User: How does this 80-residue minibinder sit on its target, a Halobacteriales protein containing a winged helix-turn-helix HrcA repressor DNA-binding domain?

Target: MVQIDLTTSQEQTLTALVNHHRSADGPVKGQTIADDVDRSLGTVQNQMQSLAQLGLVEGHSGPEGGYVPTEQAYAALGRDPGAETESLTVARDFERLDVTVDGIRFTTVNHPEECRAQLHLQQSVGQFSVGQAVAAGPTPKHNLVVAGTIVAIDDTQNTLILDIAQVEAPVEPPE

Starting design: RYVEIEYEGSFYGSLALVLWKKKRLVLVQAGPLPDDPDRYRVDIPIFERRGDVYVFAEASAFDAENPTLEELIAEAEKYL

Modelled complex:
Amino acid sequence: MVQIDLTTSQEQTLTALVNHHRSADGPVKGQTIADDVDRSLGTVQNQMQSLAQLGLVEGHSGPEGGYVPTEQAYAALGRDPGAETESLTVARDFERLDVTVDGIRFTTVNHPEECRAQLHLQQSVGQFSVGQAVAAGPTPKHNLVVAGTIVAIDDTQNTLILDIAQVEAPVEPPE
Amino acid sequence: RYVEIEYEGSFYGSLALVLWKKKRLVLVQAGPLPDDPDRYRVDIPIFERRGDVYVFAEASAFDAENPTLEELIAEAEKYL
Repeated sequence: MVQIDLTTSQEQTLTALVNHHRSADGPVKGQTIADDVDRSLGTVQNQMQSLAQLGLVEGHSGPEGGYVPTEQAYAALGRDPGAETESLTVARDFERLDVTVDGIRFTTVNHPEECRAQLHLQQSVGQFSVGQAVAAGPTPKHNLVVAGTIVAIDDTQNTLILDIAQVEAPVEPPE
Repeated sequence: RYVEIEYEGSFYGSLALVLWKKKRLVLVQAGPLPDDPDRYRVDIPIFERRGDVYVFAEASAFDAENPTLEELIAEAEKYL
């Protein structure tokens, strides 16, 4: 087994590429990734060259060119490129965002008077900031919407940590 | 009283239950502890109805050895 040891910056750049490529209809422009990770285009281009030498990225030339992640990029990030999972959407400031929640874990261990939850996203968490109010849902079976405030962000695990204030539910539970 | 599995998140290996009545909504998640495959952390956030939403009221958390579904339901029903 070949071990691929990415720096934190390389991992963030590769994550951004994979996330954008999932919604793109072709190669992802370097400028799109540079804007997402808050780096210069030149820096991103250098990182992409290094990632390509590791077999994680393919560069495509021309005016419709850009970068495409390889199958090994998904493996290096611990992702399945063909998996469909049950998913929730996220709203921030009353606008639905183009991100997908594929896991929720409530954690109450150290703060019994507070409801904390970890939201795992399929996309980069780079657009979020601590203090933002977000809502996740509706859940597939019961149409619940979980609302709270971001108290921490884990960029390396694509995770938001929320302080949950409320849950919106249907008036009557299903029988 | 009503019990359904709301979300089964495979990335934690958790079992999630939703129980609610008119005044209260109780969630239950149980996930394995990393260093003991027979023990589980159970988290039970409790929400009280305020108009059309359920607002966080309190939480319970405990460790359990191989909890059954009936045990989790019984524990959660204490808060309904």

Advisor: It lies against the target mainly through its strands. Binder Leu27, Gln29 and Pro45 gather around target Phe106, binder Asp43 hydrogen-bonds to target Thr108, and binder Glu6, Val18 and Trp20 rest on target His142. All structures and outcomes here are computed, and none has been confirmed by experiment.

User: What do the replacements E8L and S14G do?

Advisor: The modelled interface improves greatly. Glu8 has no stable contact, whereas Leu8 makes a backbone hydrogen bond with target Ile104. Gly14 gives up serine's bond to target Arg105. Leucine may suit these nonpolar surroundings better, though the two effects cannot be separated. Both enter the working design.

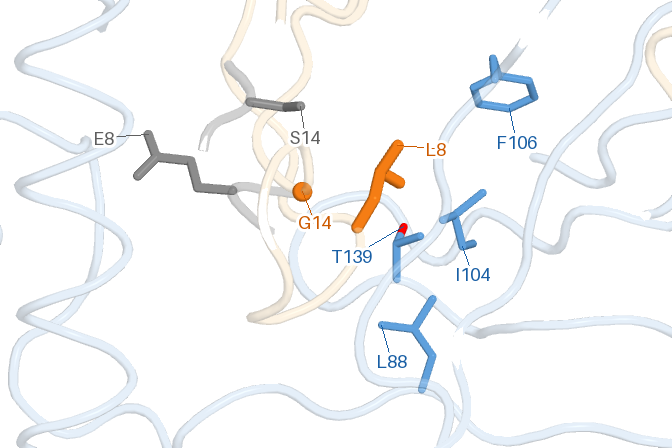
E8L and S14G near target Ile104 and Phe106, with old side chains gray, new ones orange and target residues blue. These views use one predicted model apiece and draw its polar contacts as dashes; the text follows the consensus of the predictions, so the two can differ.

User: And Y7N with D52V?

Advisor: This design ranks far worse and has no reliably predicted pose. In the working design, Tyr7 lies against target Asn19, Glu86 and Pro140, while Asp52 only grazes target Ala169, so losing the ring is the likelier cause.

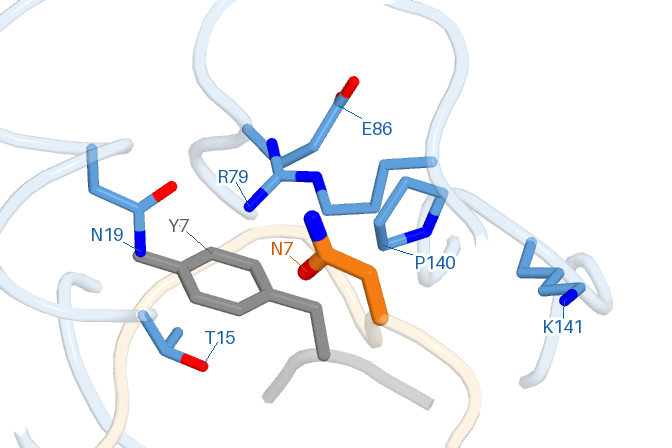
Y7N overlaid on the earlier pose, near target Asn19, Glu86 and Pro140.

User: What about Y2F and Q29I?

Advisor: Predicted affinity is much lower. Phe2 still touches target Pro173 but loses tyrosine's hydrogen bond and packing with target His142. Ile29 rests on target Phe106 but cannot reproduce glutamine's bonds to the target backbone at Ile104 and Phe106. Either missing polar group could matter.

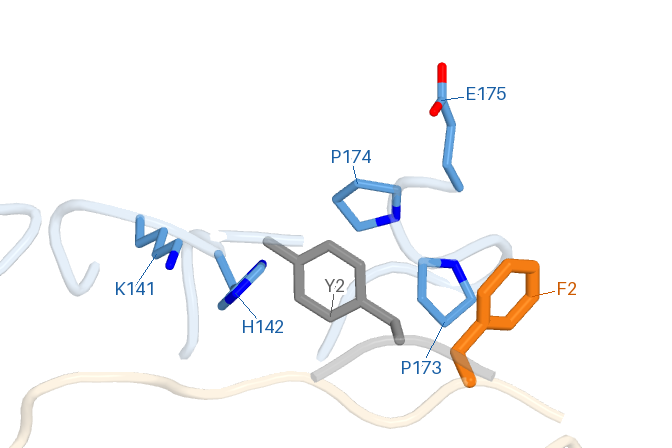
Y2F beside target His142 and Pro173.

User: How do L8F and L15I fare?

Advisor: They are predicted to impair binding. Phe8 presses against target Ile104, Phe106 and Thr139 but lacks leucine's backbone bond, while position 15 touches target Glu11 either way. The bulkier ring may push the backbone out of alignment.

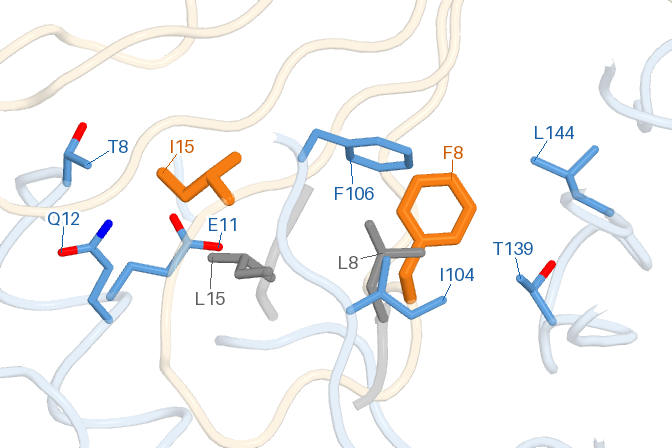
L8F and L15I with target Glu11, Ile104, Phe106 and Thr139.

User: What happens with Y2L and G9D?

Advisor: The modelled interface deteriorates sharply. Leu2 loses tyrosine's hold on target His142 and Pro173. Asp9, like glycine, makes only faint contact, and its charge may be unwelcome beside target Asp102.

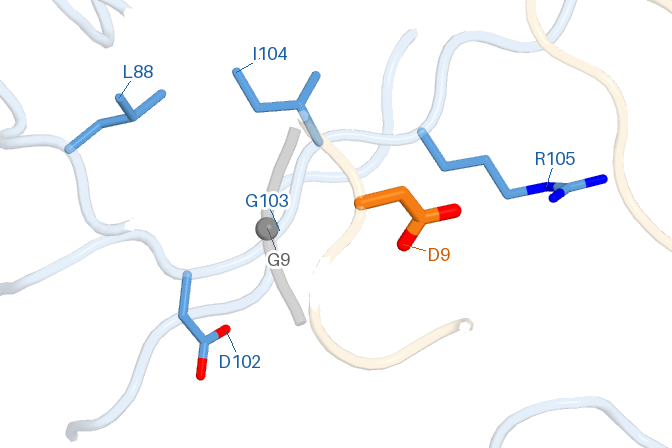
G9D near target Asp102, Gly103 and Ile104.

User: And E6F with S10Y?

Advisor: Predicted binding is greatly reduced, and the binder shifts. Glu6 hydrogen-bonds to target Thr139, His142 and the Lys141 backbone, a network that phenylalanine's ring cannot supply. Tyr10 also loses serine's backbone bond to target Asp102, so both replacements may contribute.

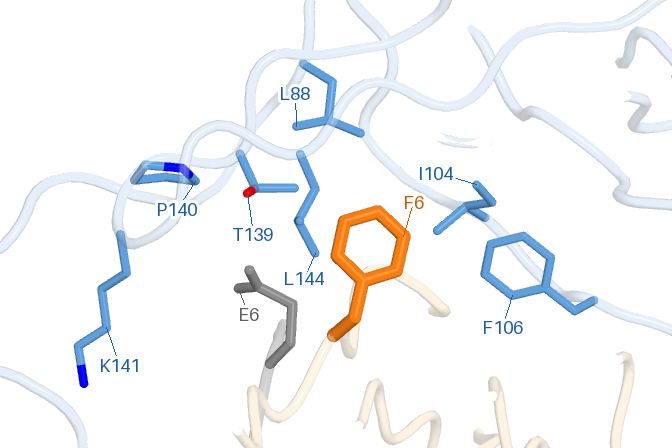
E6F near target Thr139, Pro140 and Lys141.

User: What follows from D43E and P67V?

Advisor: The design ranks much worse, with an altered pose. Asp43 bonds to both the side chain and backbone of target Thr108, whereas Glu43 only skims that loop, suggesting that length matters even at equal charge. However, Val67 also drops proline's backbone bond to target Thr8.

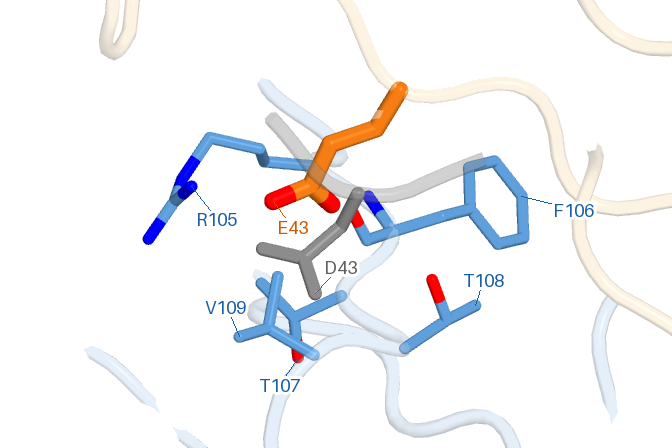
D43E beside target Phe106 and Thr108.

User: What about T68N and E70S?

Advisor: Predicted affinity is higher. Thr68 and Glu70 hardly engage the target, but Asn68 and Ser70 both hydrogen-bond to target Asp5. Neutral donors plausibly suit this acidic residue better than a nearby glutamate does. Both join the working design.

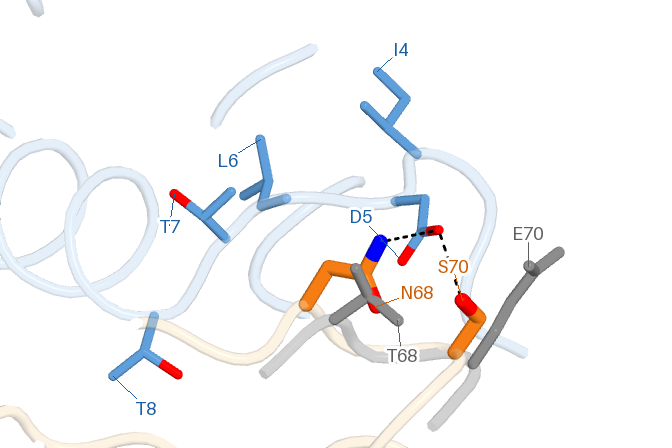
T68N and E70S with target Asp5, Thr7 and Thr8.

User: What does E4G do?

Advisor: The modelled interface improves, and Gly4 is carried forward. Glu4 bonds to the backbone of target Met1 and leans on target His142, while glycine scarcely reaches either. Binder Val18 gains contact with that histidine, but the contacts do not clearly explain the result.

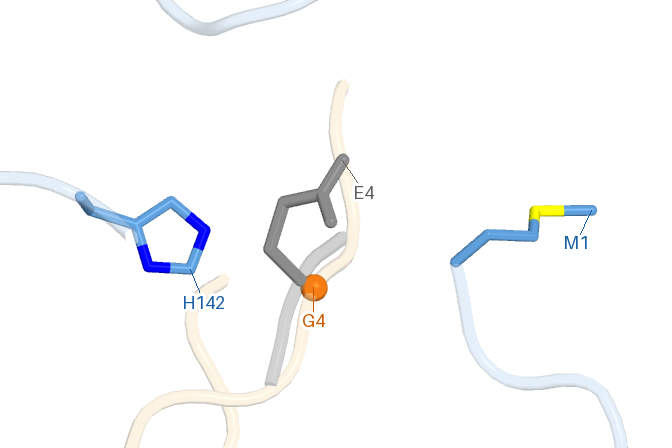
E4G near target Met1 and His142.

User: And S60T?

Advisor: Predicted binding is essentially unchanged. Either residue only brushes target Thr108, so the added methyl group apparently has little to do. Ser60 stays.

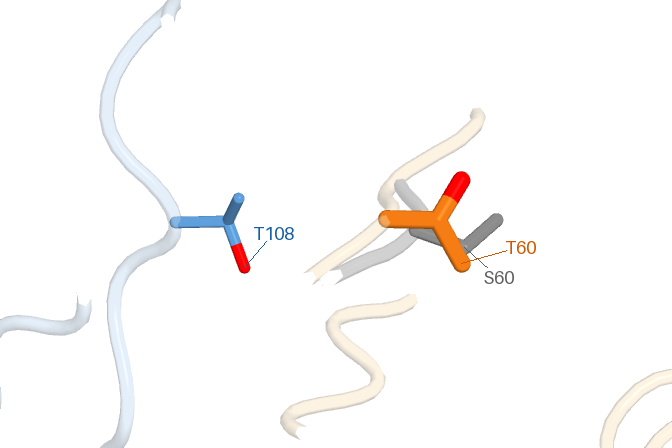
S60T beside target Thr108.

User: How does Y12N compare?

Advisor: It ranks about the same. Tyr12 covers target Gly103, Ile104, Arg105 and His120 and bonds to target Gln118, while Asn12 has no lasting contact. Those interactions seem dispensable here, although the working design keeps tyrosine.

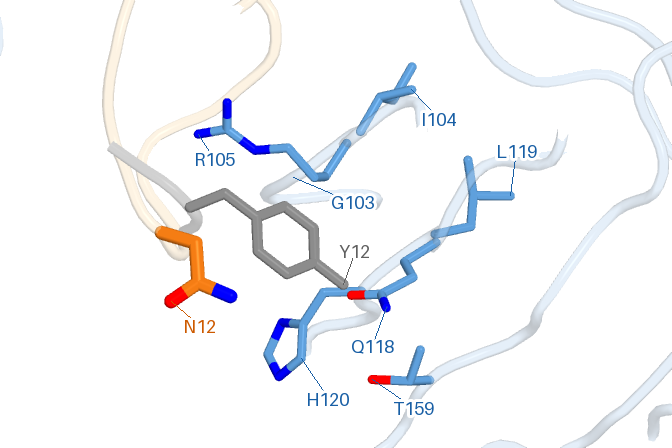
Y12N near target Arg105, Gln118 and His120.

User: What about P45W?

Advisor: Predicted affinity is lower. Proline touches target Phe106, and tryptophan extends to target Val109 and Cys115 as well. Meanwhile, binder Tyr2 loses target His142 and Pro173, suggesting that accommodating bulk here disturbs the fit elsewhere.

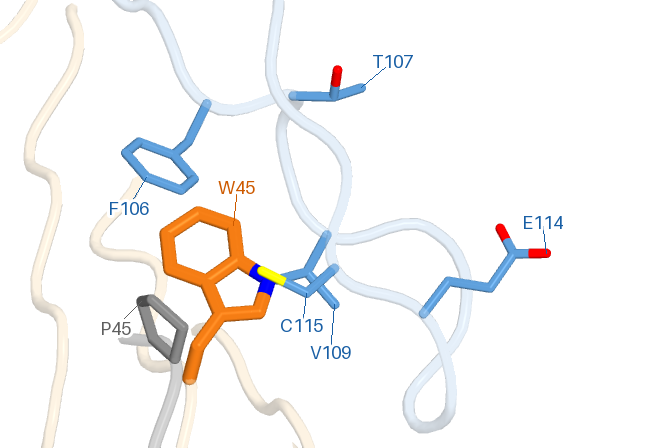
P45W with target Phe106, Val109 and Cys115.

User: And A30D with P45I?

Advisor: The pair is predicted to impair binding severely. Asp30 keeps alanine's backbone bond to target Gln12 and adds contact with target Thr8, while Ile45 reaches beyond target Phe106 to Thr108 and Cys115. Yet the salt bridge from binder Asp38 to target Arg39 disappears. Extra bulk at 45 may again be costly, though the new charge could also be responsible.

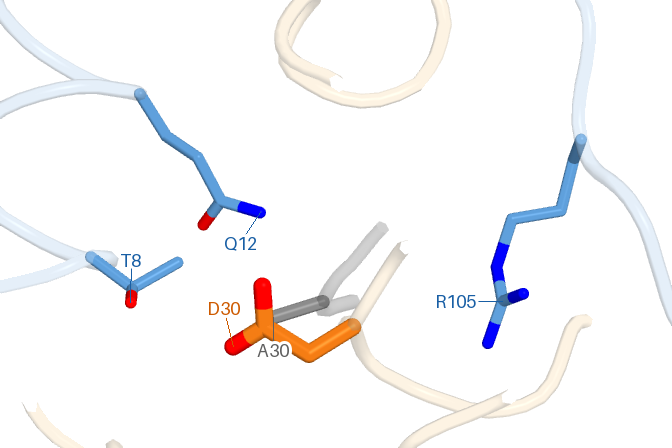
A30D near target Thr8, Gln12 and Arg105.

User: What do G9M and Y12T do?

Advisor: The modelled interface deteriorates. Unlike glycine, Met9 settles against target Glu86, Ser87 and Leu88 and makes a backbone bond with target Gly103. Thr12 trades tyrosine's contacts for a backbone bond to target Gln12. Binder Ser10 and Ala30 lose their own backbone bonds, which may outweigh the gains.

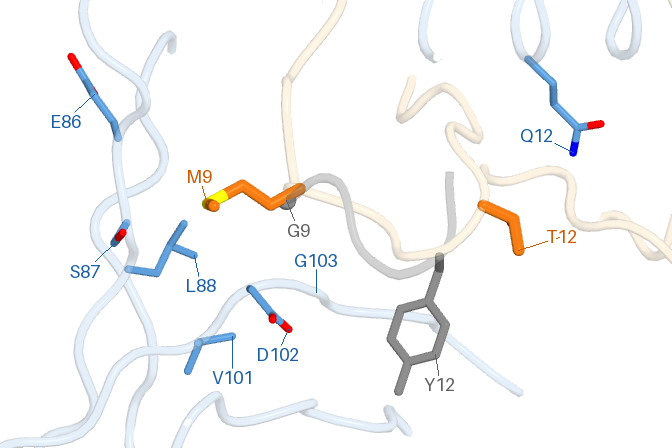
G9M and Y12T with target Gln12, Glu86, Leu88 and Gly103.

User: How does G31N fare?

Advisor: Predicted affinity holds roughly steady. Asn31 rests on target Arg105, which glycine hardly reaches, but binder Gln29 and Arg41 lose contact with that arginine. The changes may cancel, and Gly31 stays.

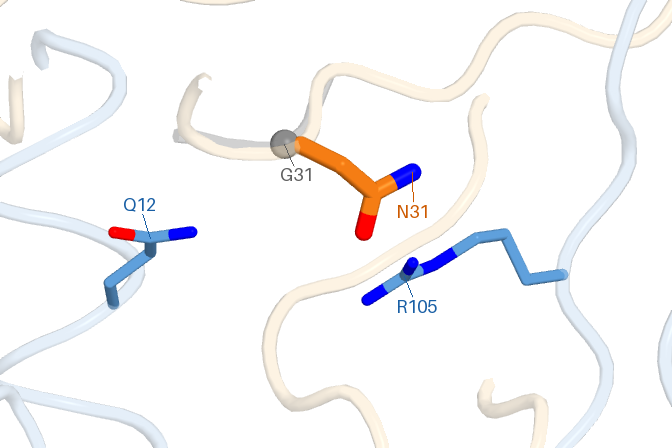
G31N near target Gln12 and Arg105.

User: And G14E?

Advisor: Predicted binding is improved. Gly14 only grazes target Glu11 and Thr15, whereas Glu14 lies against target Gly103 and forms a salt bridge with target Arg105. Charge pairing probably helps, though the neighboring binder loop also rearranges its contacts. Glu14 is kept.

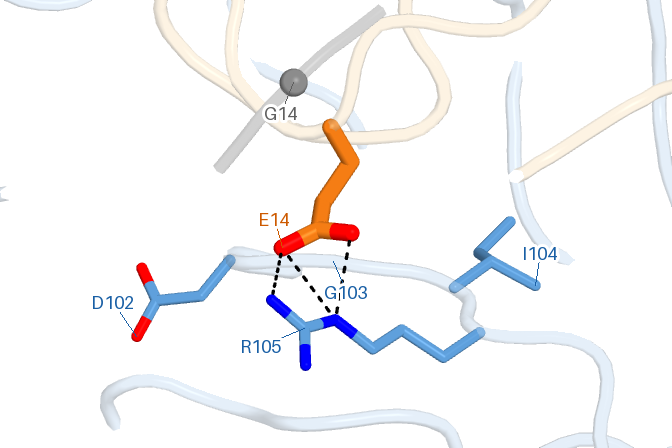
G14E beside target Gly103 and Arg105.

User: Which design ranks best overall?

Advisor: The one carrying E4G, E8L, S14E, T68N and E70S relative to the start. It ranks far better than the starting design, and its interface is confidently predicted.

Final design: RYVGIEYLGSFYGELALVLWKKKRLVLVQAGPLPDDPDRYRVDIPIFERRGDVYVFAEASAFDAENPNLSELIAEAEKYL

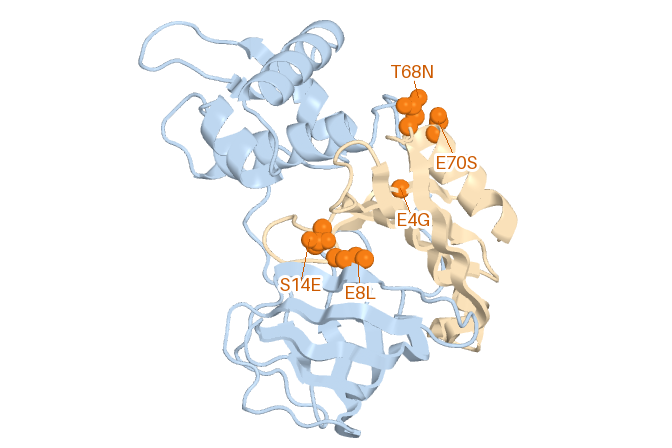
The final complex, with the target pale blue, the binder pale orange and side chains that differ from the start as orange spheres.

User: What does this target want from a binder?

Advisor: The predictions favor nonpolar cover over target Phe106, from binder Leu8, Leu27, Pro45 and Phe47, together with well-placed polar groups. Binder Tyr2 and Glu6 bond to target His142, which binder Trp20 also covers. The amide of binder Gln29 meets the target backbone, and the short acid of binder Asp43 meets target Thr108. The predictions also favor glutamate at 14 facing target Arg105, small neutral donors at 68 and 70 facing target Asp5, and glycine at 4. Binder positions 12, 31 and 60 tolerate the single replacements tried.

They disfavor extra bulk at binder positions 8, 9 and 45, removing the tyrosines at 2 and 7, and disturbing the hydrogen-bonding side chains at 6, 29 and 43. Of these cautions, only the one at 45 is supported by a single replacement, so the others are less certain.